Client: What surface does this minibinder cover?

Consultant: It covers a helix and neighbouring, largely hydrophobic strands of a PK_C domain-containing protein from Hymenolepididae. All structures and binding outcomes here are computed, not measured.

Client: The target sequence is: SVVSVVTAGPCCPVIAITRHPQVARHLRAYRGLFPFVYTGEKLESWSEDMDMRINAAVTAARRAGIVHPQNNVIIVTGSIAGSGNTNTMQVFQVS

The 83-residue binder starts as: MSEKEKKVEEIERELKKEVTEALEEIEKQGKSQETFARAIGAVLSIFEKFYEKYPEELKDADIASSIMSKILDLVKELLEEEQ

The two are predicted to dock like this:
């Protein structure tokens, strides 16, 4: 199952970044998937905007005890600037 | 059924079609935490596209929540059956 895959996948949590609280609410039902609602200003530079979203999400996850320094985390976003599904997922090492 | 309810069903149908098409491509990669993450990312990207296309309908949190729930059921169905 989707829940089973995430639970049985031993390696790292998945952080889903969204601007929409209603989306985040539904994603909380999946073990191992940690939604983060990003409310910051959208920046014109796609790469700078993405960096800001990721840093905010990882900071929140550290404060919540979900990740620790040197852990890897999978980041997924709904950003469509630059397009393509491969641009919506990346592995990030917590510093 | 009201005109609003008919519009919501149309949006849901269109969204389910796009998600299904994206998930079929992701399924080719097999079952893993990576494919689960890619599926979630695809759903988020498609949802953002629809939020821009149908802002009046999707600003309603109950409507957006209902649609998201049904879309996530699709993700569950596709990934669970590959076990």
């Amino acid at each position: 199952s989707v829940v089973s895959v995430v639970t049985a996948g031993p390696c790292c949590p998945v952080i889903a970044i969204t601007r929409h609280p209603q989306v985040a609410r539904h994603l909380r039902a999946y073990r191992g998937l940690f939604p983060f609602v990003y409310t910051g200003e959208k920046l014109e530079s796609w790469s700078e905007d993405m960096d800001m979203r990721i840093n905010a999400a990882v900071t929140a996850a550290r404060r919540a005890g979900i990740v620790h320094p040197q852990n890897n985390v999978i980041i997924v976003t709904g950003s469509i600037a630059g397009s393509g599904n491969t641009n919506t997922m990346q592995v990030f090492q917590v510093s | 059924m009201s005109e609003k309810e008919k519009k919501v069903e149309e949006i849901e149908r269109e969204l389910k079609k796009e998600v299904t098409e994206a998930l079929e491509e992701i399924e080719k990669q097999g079952k893993s935490q990576e494919t689960f993450a890619r599926a979630i990312g695809a759903v988020l990207s498609i949802f953002e596209k629809f939020y821009e296309k149908y802002p009046e309908e999707l600003k309603d949190a109950d409507i957006a929540s209902s649609i998201m729930s049904k879309i996530l059921d699709l993700v569950k169905e596709l990934l669970e059956e590959e076990q």

How does E48D+S65D+D73E fare?

Consultant: On the binder, Glu48 in helix 2 hydrogen-bonds to target His20, Ser65 in helix 4 hydrogen-bonds to target His26, and Asp73 has no steady partner. The design scores above the start and becomes the parent sequence. Asp65 keeps a bond to His26 and adds a salt bridge with target Arg25, while Asp48 only grazes the target and Glu73 stays free. The charge pair probably helps, though no replacement is isolated.

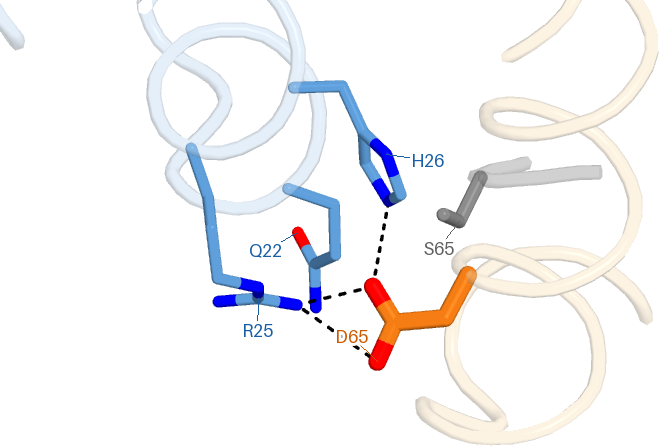
S65D beside target Gln22, Arg25 and His26, with the old side chain gray, the new one orange and target residues blue. These views use one predicted model apiece and draw its polar contacts as dashes; the discussion ignores those that don't recur across predictions.

Client: What about F47I+A61P+D65S?

Consultant: Binder Phe47 rests on target Val23, Ala61 brushes target Gln22, and Asp65 holds the salt bridge. This scores below the parent sequence. Ile47 still meets Val23, but Pro61 has no steady contact and Ser65 only skims the target. Losing the charge pair is the likely cost.

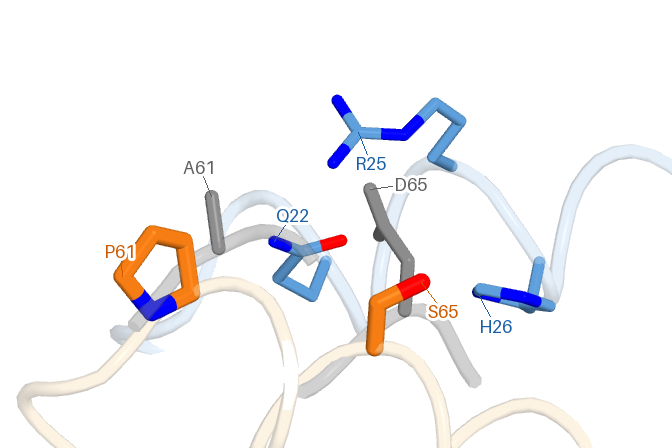
D65S and A61P near target Gln22, Arg25 and His26.

Client: And A37R+Y51L?

Consultant: In binder helix 2, Ala37 touches target Met89 and Tyr51 lies against target His20. The pair scores far below the parent sequence. Leu51 keeps His20 and Arg37 reaches target Val14, Ile74 and Met89, but the binder shifts and its Gln33 loses a hydrogen bond to the target's Cys12 backbone. A long, charged side chain probably suits this hydrophobic patch poorly.

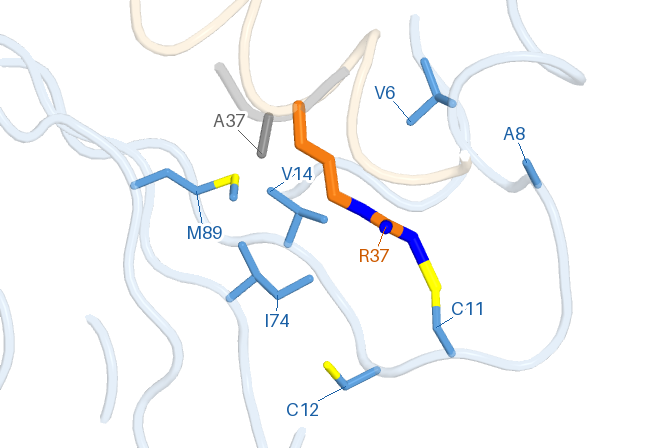
A37R among target Val14, Ile74 and Met89.

Client: What does F36W+L44W+E80Q do?

Consultant: Binder Phe36 contacts target Val6 and Tyr30, Leu44 sits against target Ala16, Val76 and Thr77, and Glu80 grazes target Ser1. The design scores far below the parent sequence and cannot be placed reliably on the target. The tryptophans may be too bulky, but there are no contacts to confirm it.

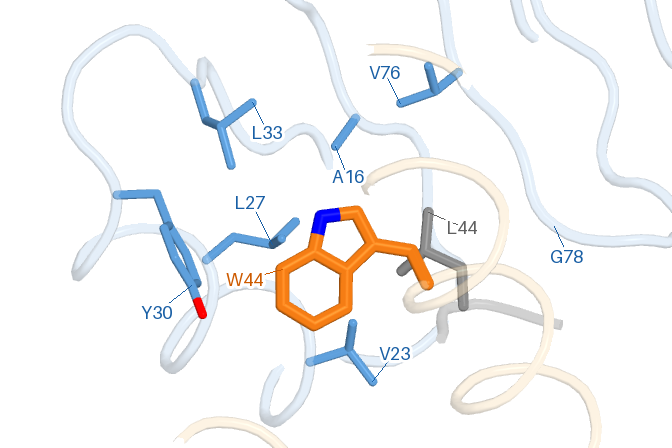
L44W with target Ala16, Leu27 and Val76.

Client: How about D65V+S69R?

Consultant: Binder Asp65 engages target Arg25 and His26, and Ser69 lightly touches that histidine. The result is far below the parent sequence. Both new side chains merely skim the target. Valine cannot make aspartate's polar bonds, which plausibly explains the drop.

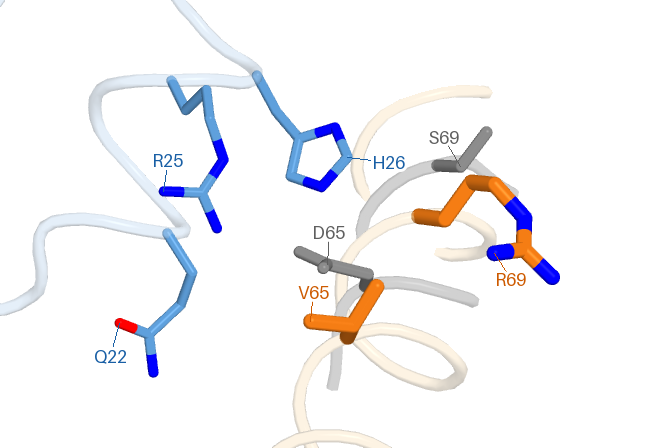
D65V and S69R near target Gln22, Arg25 and His26.

Client: What happens with A37I+I40W+Y51V?

Consultant: Binder Ala37 meets target Met89, Ile40 meets target Leu33 and Val76, and Tyr51 meets target His20. Together the replacements score far below the parent sequence. Ile37 adds target Val14 and Ile74, Trp40 trades Val76 for target Leu27 and Tyr30, and Val51 keeps His20. Binder Gln33 again loses its hydrogen bond, suggesting that extra bulk disturbs how helix 2 sits.

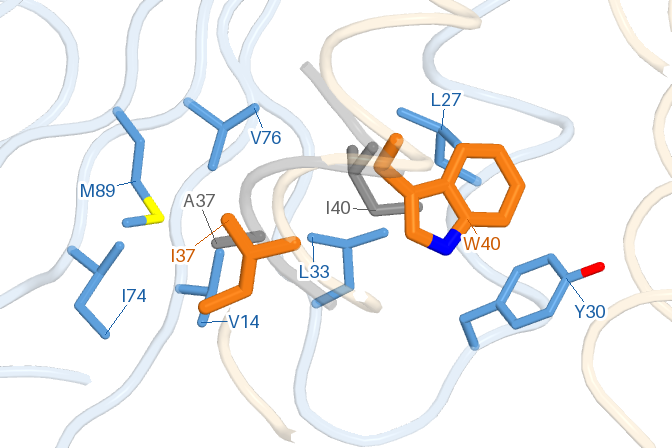
I40W and A37I among target Val14, Tyr30, Leu33 and Met89.

Client: And L44M+A64K?

Consultant: Binder Leu44 covers target Ala16, Val76 and Thr77, while Ala64 touches target Gln22. This one scores below the parent sequence. Met44 exchanges Val76 for target Thr18, Lys64 stays on Gln22, and binder Leu72 loses its backbone hydrogen bond to target Tyr30. Leucine's branched shape may fit the strands better, though either replacement could be responsible.

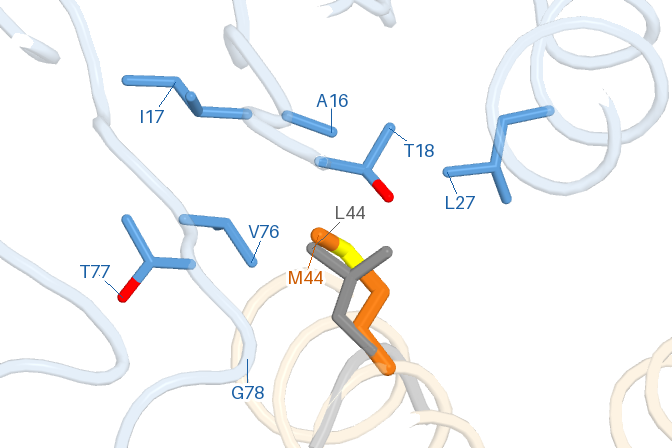
L44M beside target Ala16, Thr18, Val76 and Thr77.

Client: Where does M68Q+K76M+Q83R land?

Consultant: In binder helix 4, Met68 contacts target Val23 and His26, and Lys76's backbone bonds to target Tyr30; the terminal Gln83 has no steady partner. It scores far below the parent sequence. The binder shifts, Gln68 leaves Val23 for target Gln22, Met76 touches Tyr30 without the bond, and Arg83 approaches target Arg31. Charge repulsion and lost hydrophobic contact may both contribute.

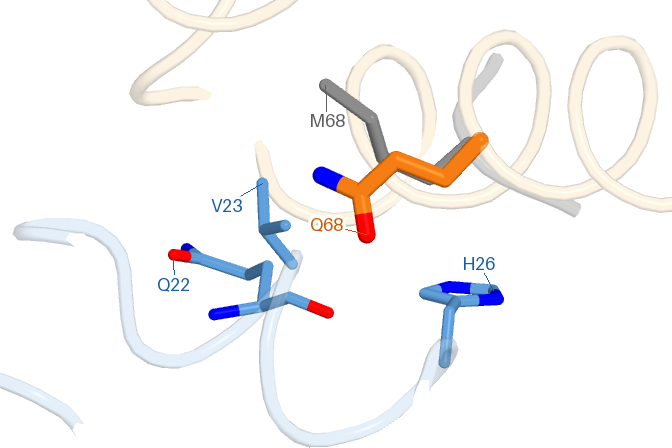
M68Q beside target Gln22, Val23 and His26.

Client: What about L15M+L44V+D65L?

Consultant: Binder Leu15, in helix 1, makes no steady target contact, Leu44 rests on the target's strands, and Asp65 pairs with target Arg25. The combination scores far below the parent sequence. The binder moves, Val44 makes only glancing contacts, and neither Met15 nor Leu65 engages the target. Valine is probably too short, compounding the lost salt bridge.

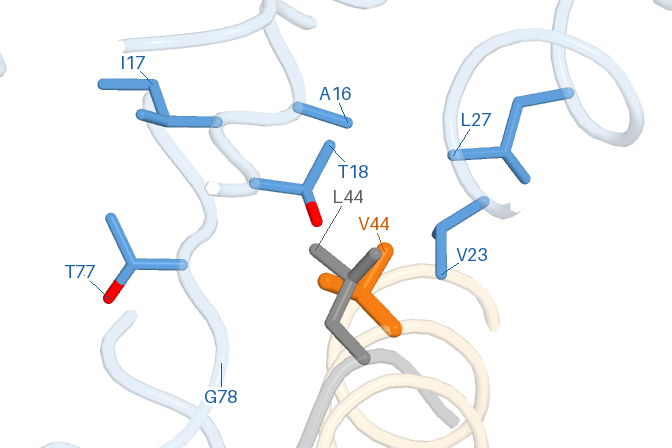
L44V near target Ala16, Leu27 and Thr77.

Client: How does I26P+Q33H+L72V do?

Consultant: Binder Ile26 has no steady partner, Gln33 bonds to target Cys12 and touches Val14 and Ile74, and Leu72 engages target His26, Leu27 and Tyr30. The design scores below the parent sequence. His33 only brushes target Val6, and Val72 only brushes Tyr30. Those losses likely matter, and proline may also strain binder helix 1.

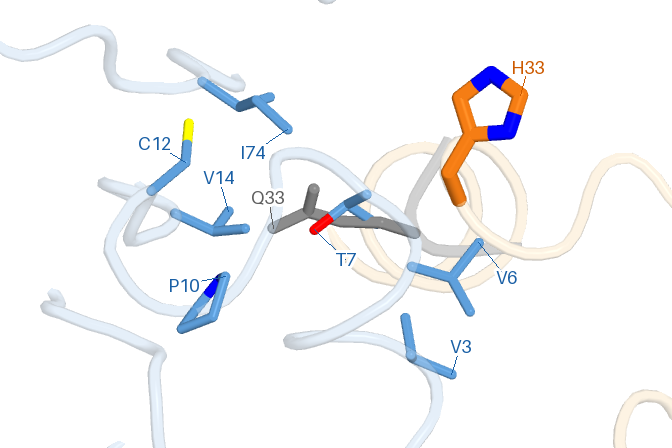
Q33H with target Val6, Cys12, Val14 and Ile74.

Client: And A61P+M68A?

Consultant: Binder Ala61 grazes target Gln22, and Met68 lies against target Val23 and His26. This design scores above the parent sequence and takes its place. Pro61 still grazes Gln22, while Ala68 meets Gln22 and Val23. Binder Asp65 and Ser69 now nestle against His26, and Ile40 gains target Tyr30. A small side chain at 68 may let helix 4 settle closer, although proline could share the credit.

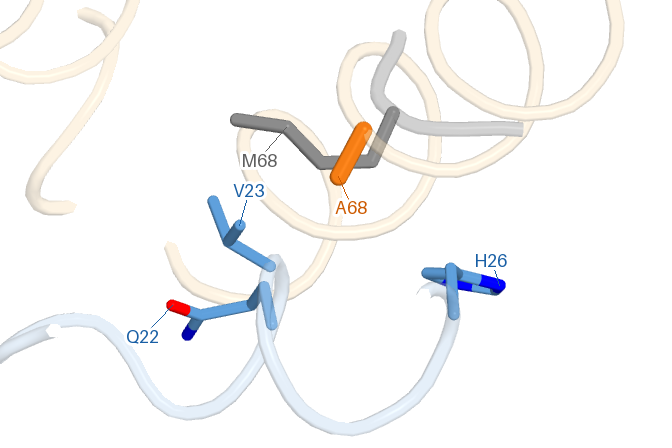
M68A beside target Gln22, Val23 and His26.

Client: What does D48E+D65L do?

Consultant: Binder Asp48 now hydrogen-bonds to target His20, and Asp65 holds target Arg25 and His26. The pair scores far below the new parent sequence. Glu48 keeps the His20 bond, whereas Leu65 only leans on target Gln22, which points to position 65 as the likelier cause.

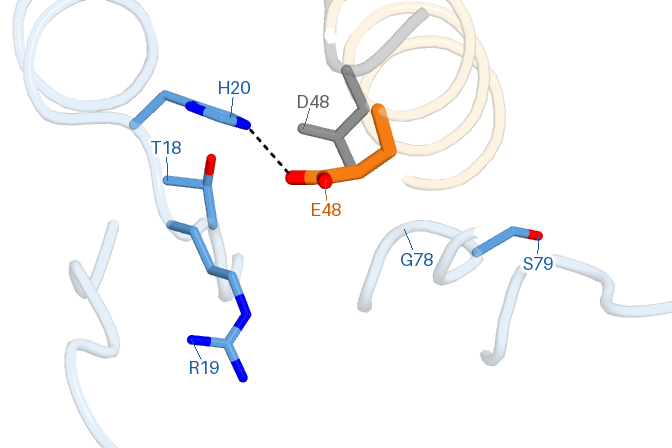
D48E near target Thr18, His20 and Ser79.

Client: How about G41L+P61Y+A68F?

Consultant: Binder Gly41 skims the target around Val76 and Thr77, Pro61 brushes target Gln22, and Ala68 meets target Gln22 and Val23. This scores far below the parent sequence. Leu41 spreads over target Val76, Thr77 and Asn87 through Met89, and Tyr61 rests on Gln22, but Phe68 hardly touches Val23. Binder Gln33, Leu44 and Ala64 all lose contacts, so the added bulk may prop the surfaces apart.

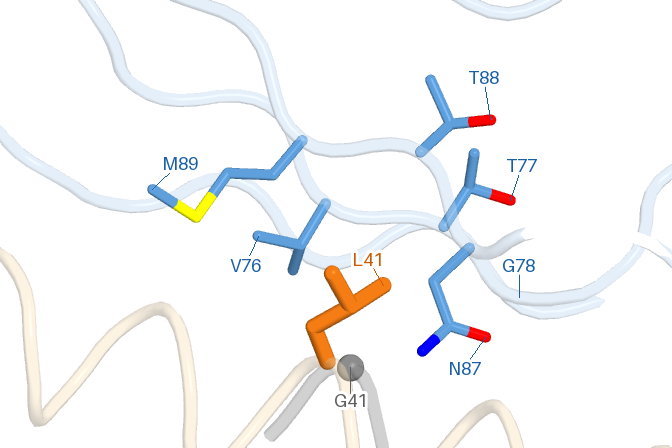
G41L among target Val76, Thr77, Asn87 and Met89.

Client: What happens with A68N+S69Y?

Consultant: Binder Ala68 sits on target Gln22 and Val23, and Ser69 on target His26. The outcome is far below the parent sequence. Asn68 contacts Val23 and His26, Tyr69 only grazes His26, and binder Asp65 loses its snug fit against that histidine. Larger residues seem to fit poorly along this target helix.

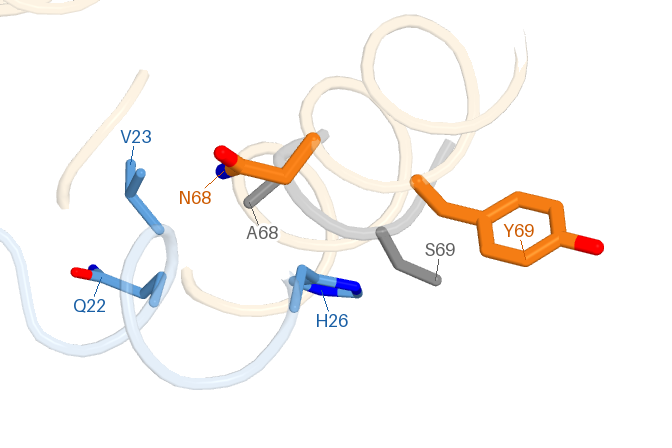
A68N and S69Y beside target Gln22, Val23 and His26.

Client: And F36S+L44V+K76E?

Consultant: Binder Phe36 touches target Val14, Tyr30 and Leu33, Leu44 covers the strands, and Lys76 hydrogen-bonds with target Ala29 and Tyr30. The design scores far below the parent sequence. The binder slides, taking Ser36 to target Val5 and Val6, Val44 to target Leu27, and Glu76 to target Ser1 and Val2. Removing several anchors together probably unseats it.

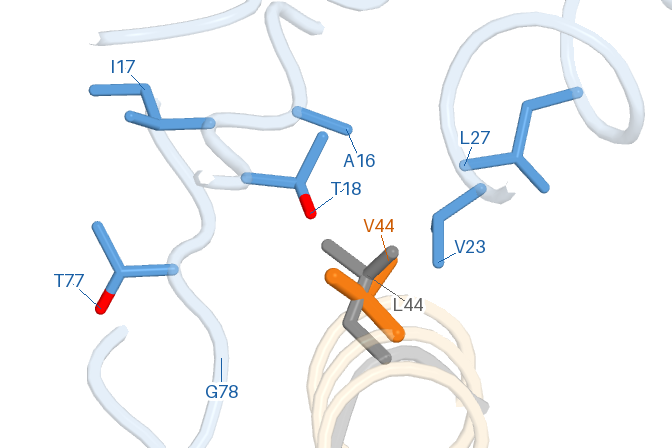
L44V with target Ala16, Val23, Leu27 and Thr77.

Client: What about Y51E+D65N?

Consultant: Binder Tyr51 rests on target His20 and hydrogen-bonds to Gln22, while Asp65 engages target Arg25 and His26. These replacements score far below the parent sequence. Glu51 bonds to His20 rather than Gln22, and Asn65 makes only a hydrogen bond to Arg25. The negative charge at 65 seems to matter, though losing the aromatic ring may too.

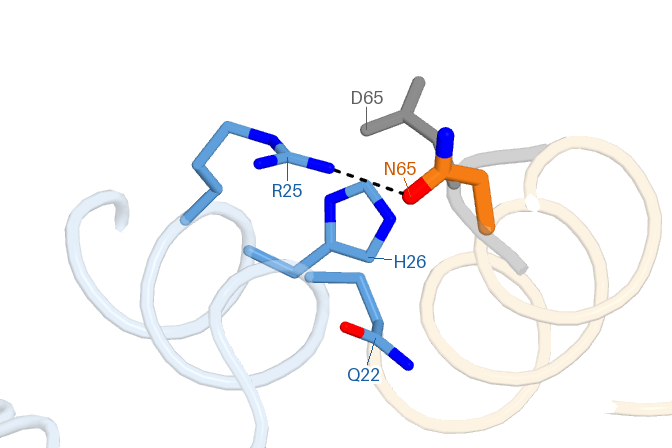
D65N beside target Gln22, Arg25 and His26.

Client: Which design is best overall?

Consultant: The one carrying E48D+A61P+S65D+M68A+D73E, which scores far above the start and has a confidently predicted interface. Its sequence is: MSEKEKKVEEIERELKKEVTEALEEIEKQGKSQETFARAIGAVLSIFDKFYEKYPEELKDPDIADSIASKILELVKELLEEEQ

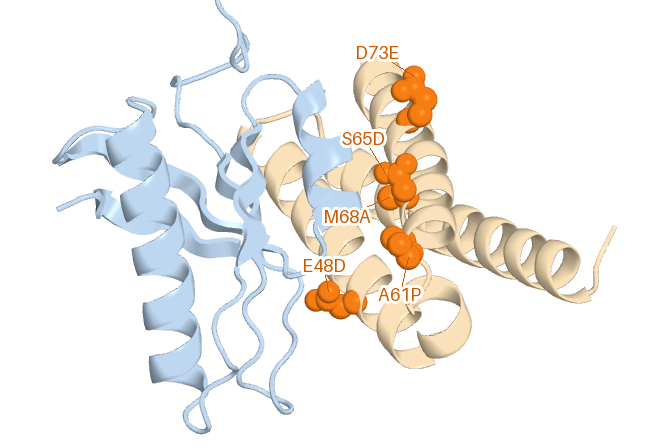
The final complex, with the target pale blue, the binder pale orange and side chains that differ from the start as orange spheres.

Client: So what does this target want from a binder?

Consultant: On binder helix 4, the predictions favor aspartate at 65, facing target Arg25 and His26, with small residues at 68 and 69, and Leu72 and Lys76 near target Tyr30. On helix 2, they favor Gln33 bonding to the target's Cys12 backbone, hydrophobic Phe36, Ile40 and Leu44 over the strands, and small residues at 37 and 41. Further along, binder Phe47 covers target Val23, while an acidic residue at 48 and Tyr51 meet target His20.

Because the replacements come in groups, each preference is an inference. The predictions disfavor removing the charge at 65, reshaping Leu44, crowding the small positions, and possibly placing a positive charge near target Arg31.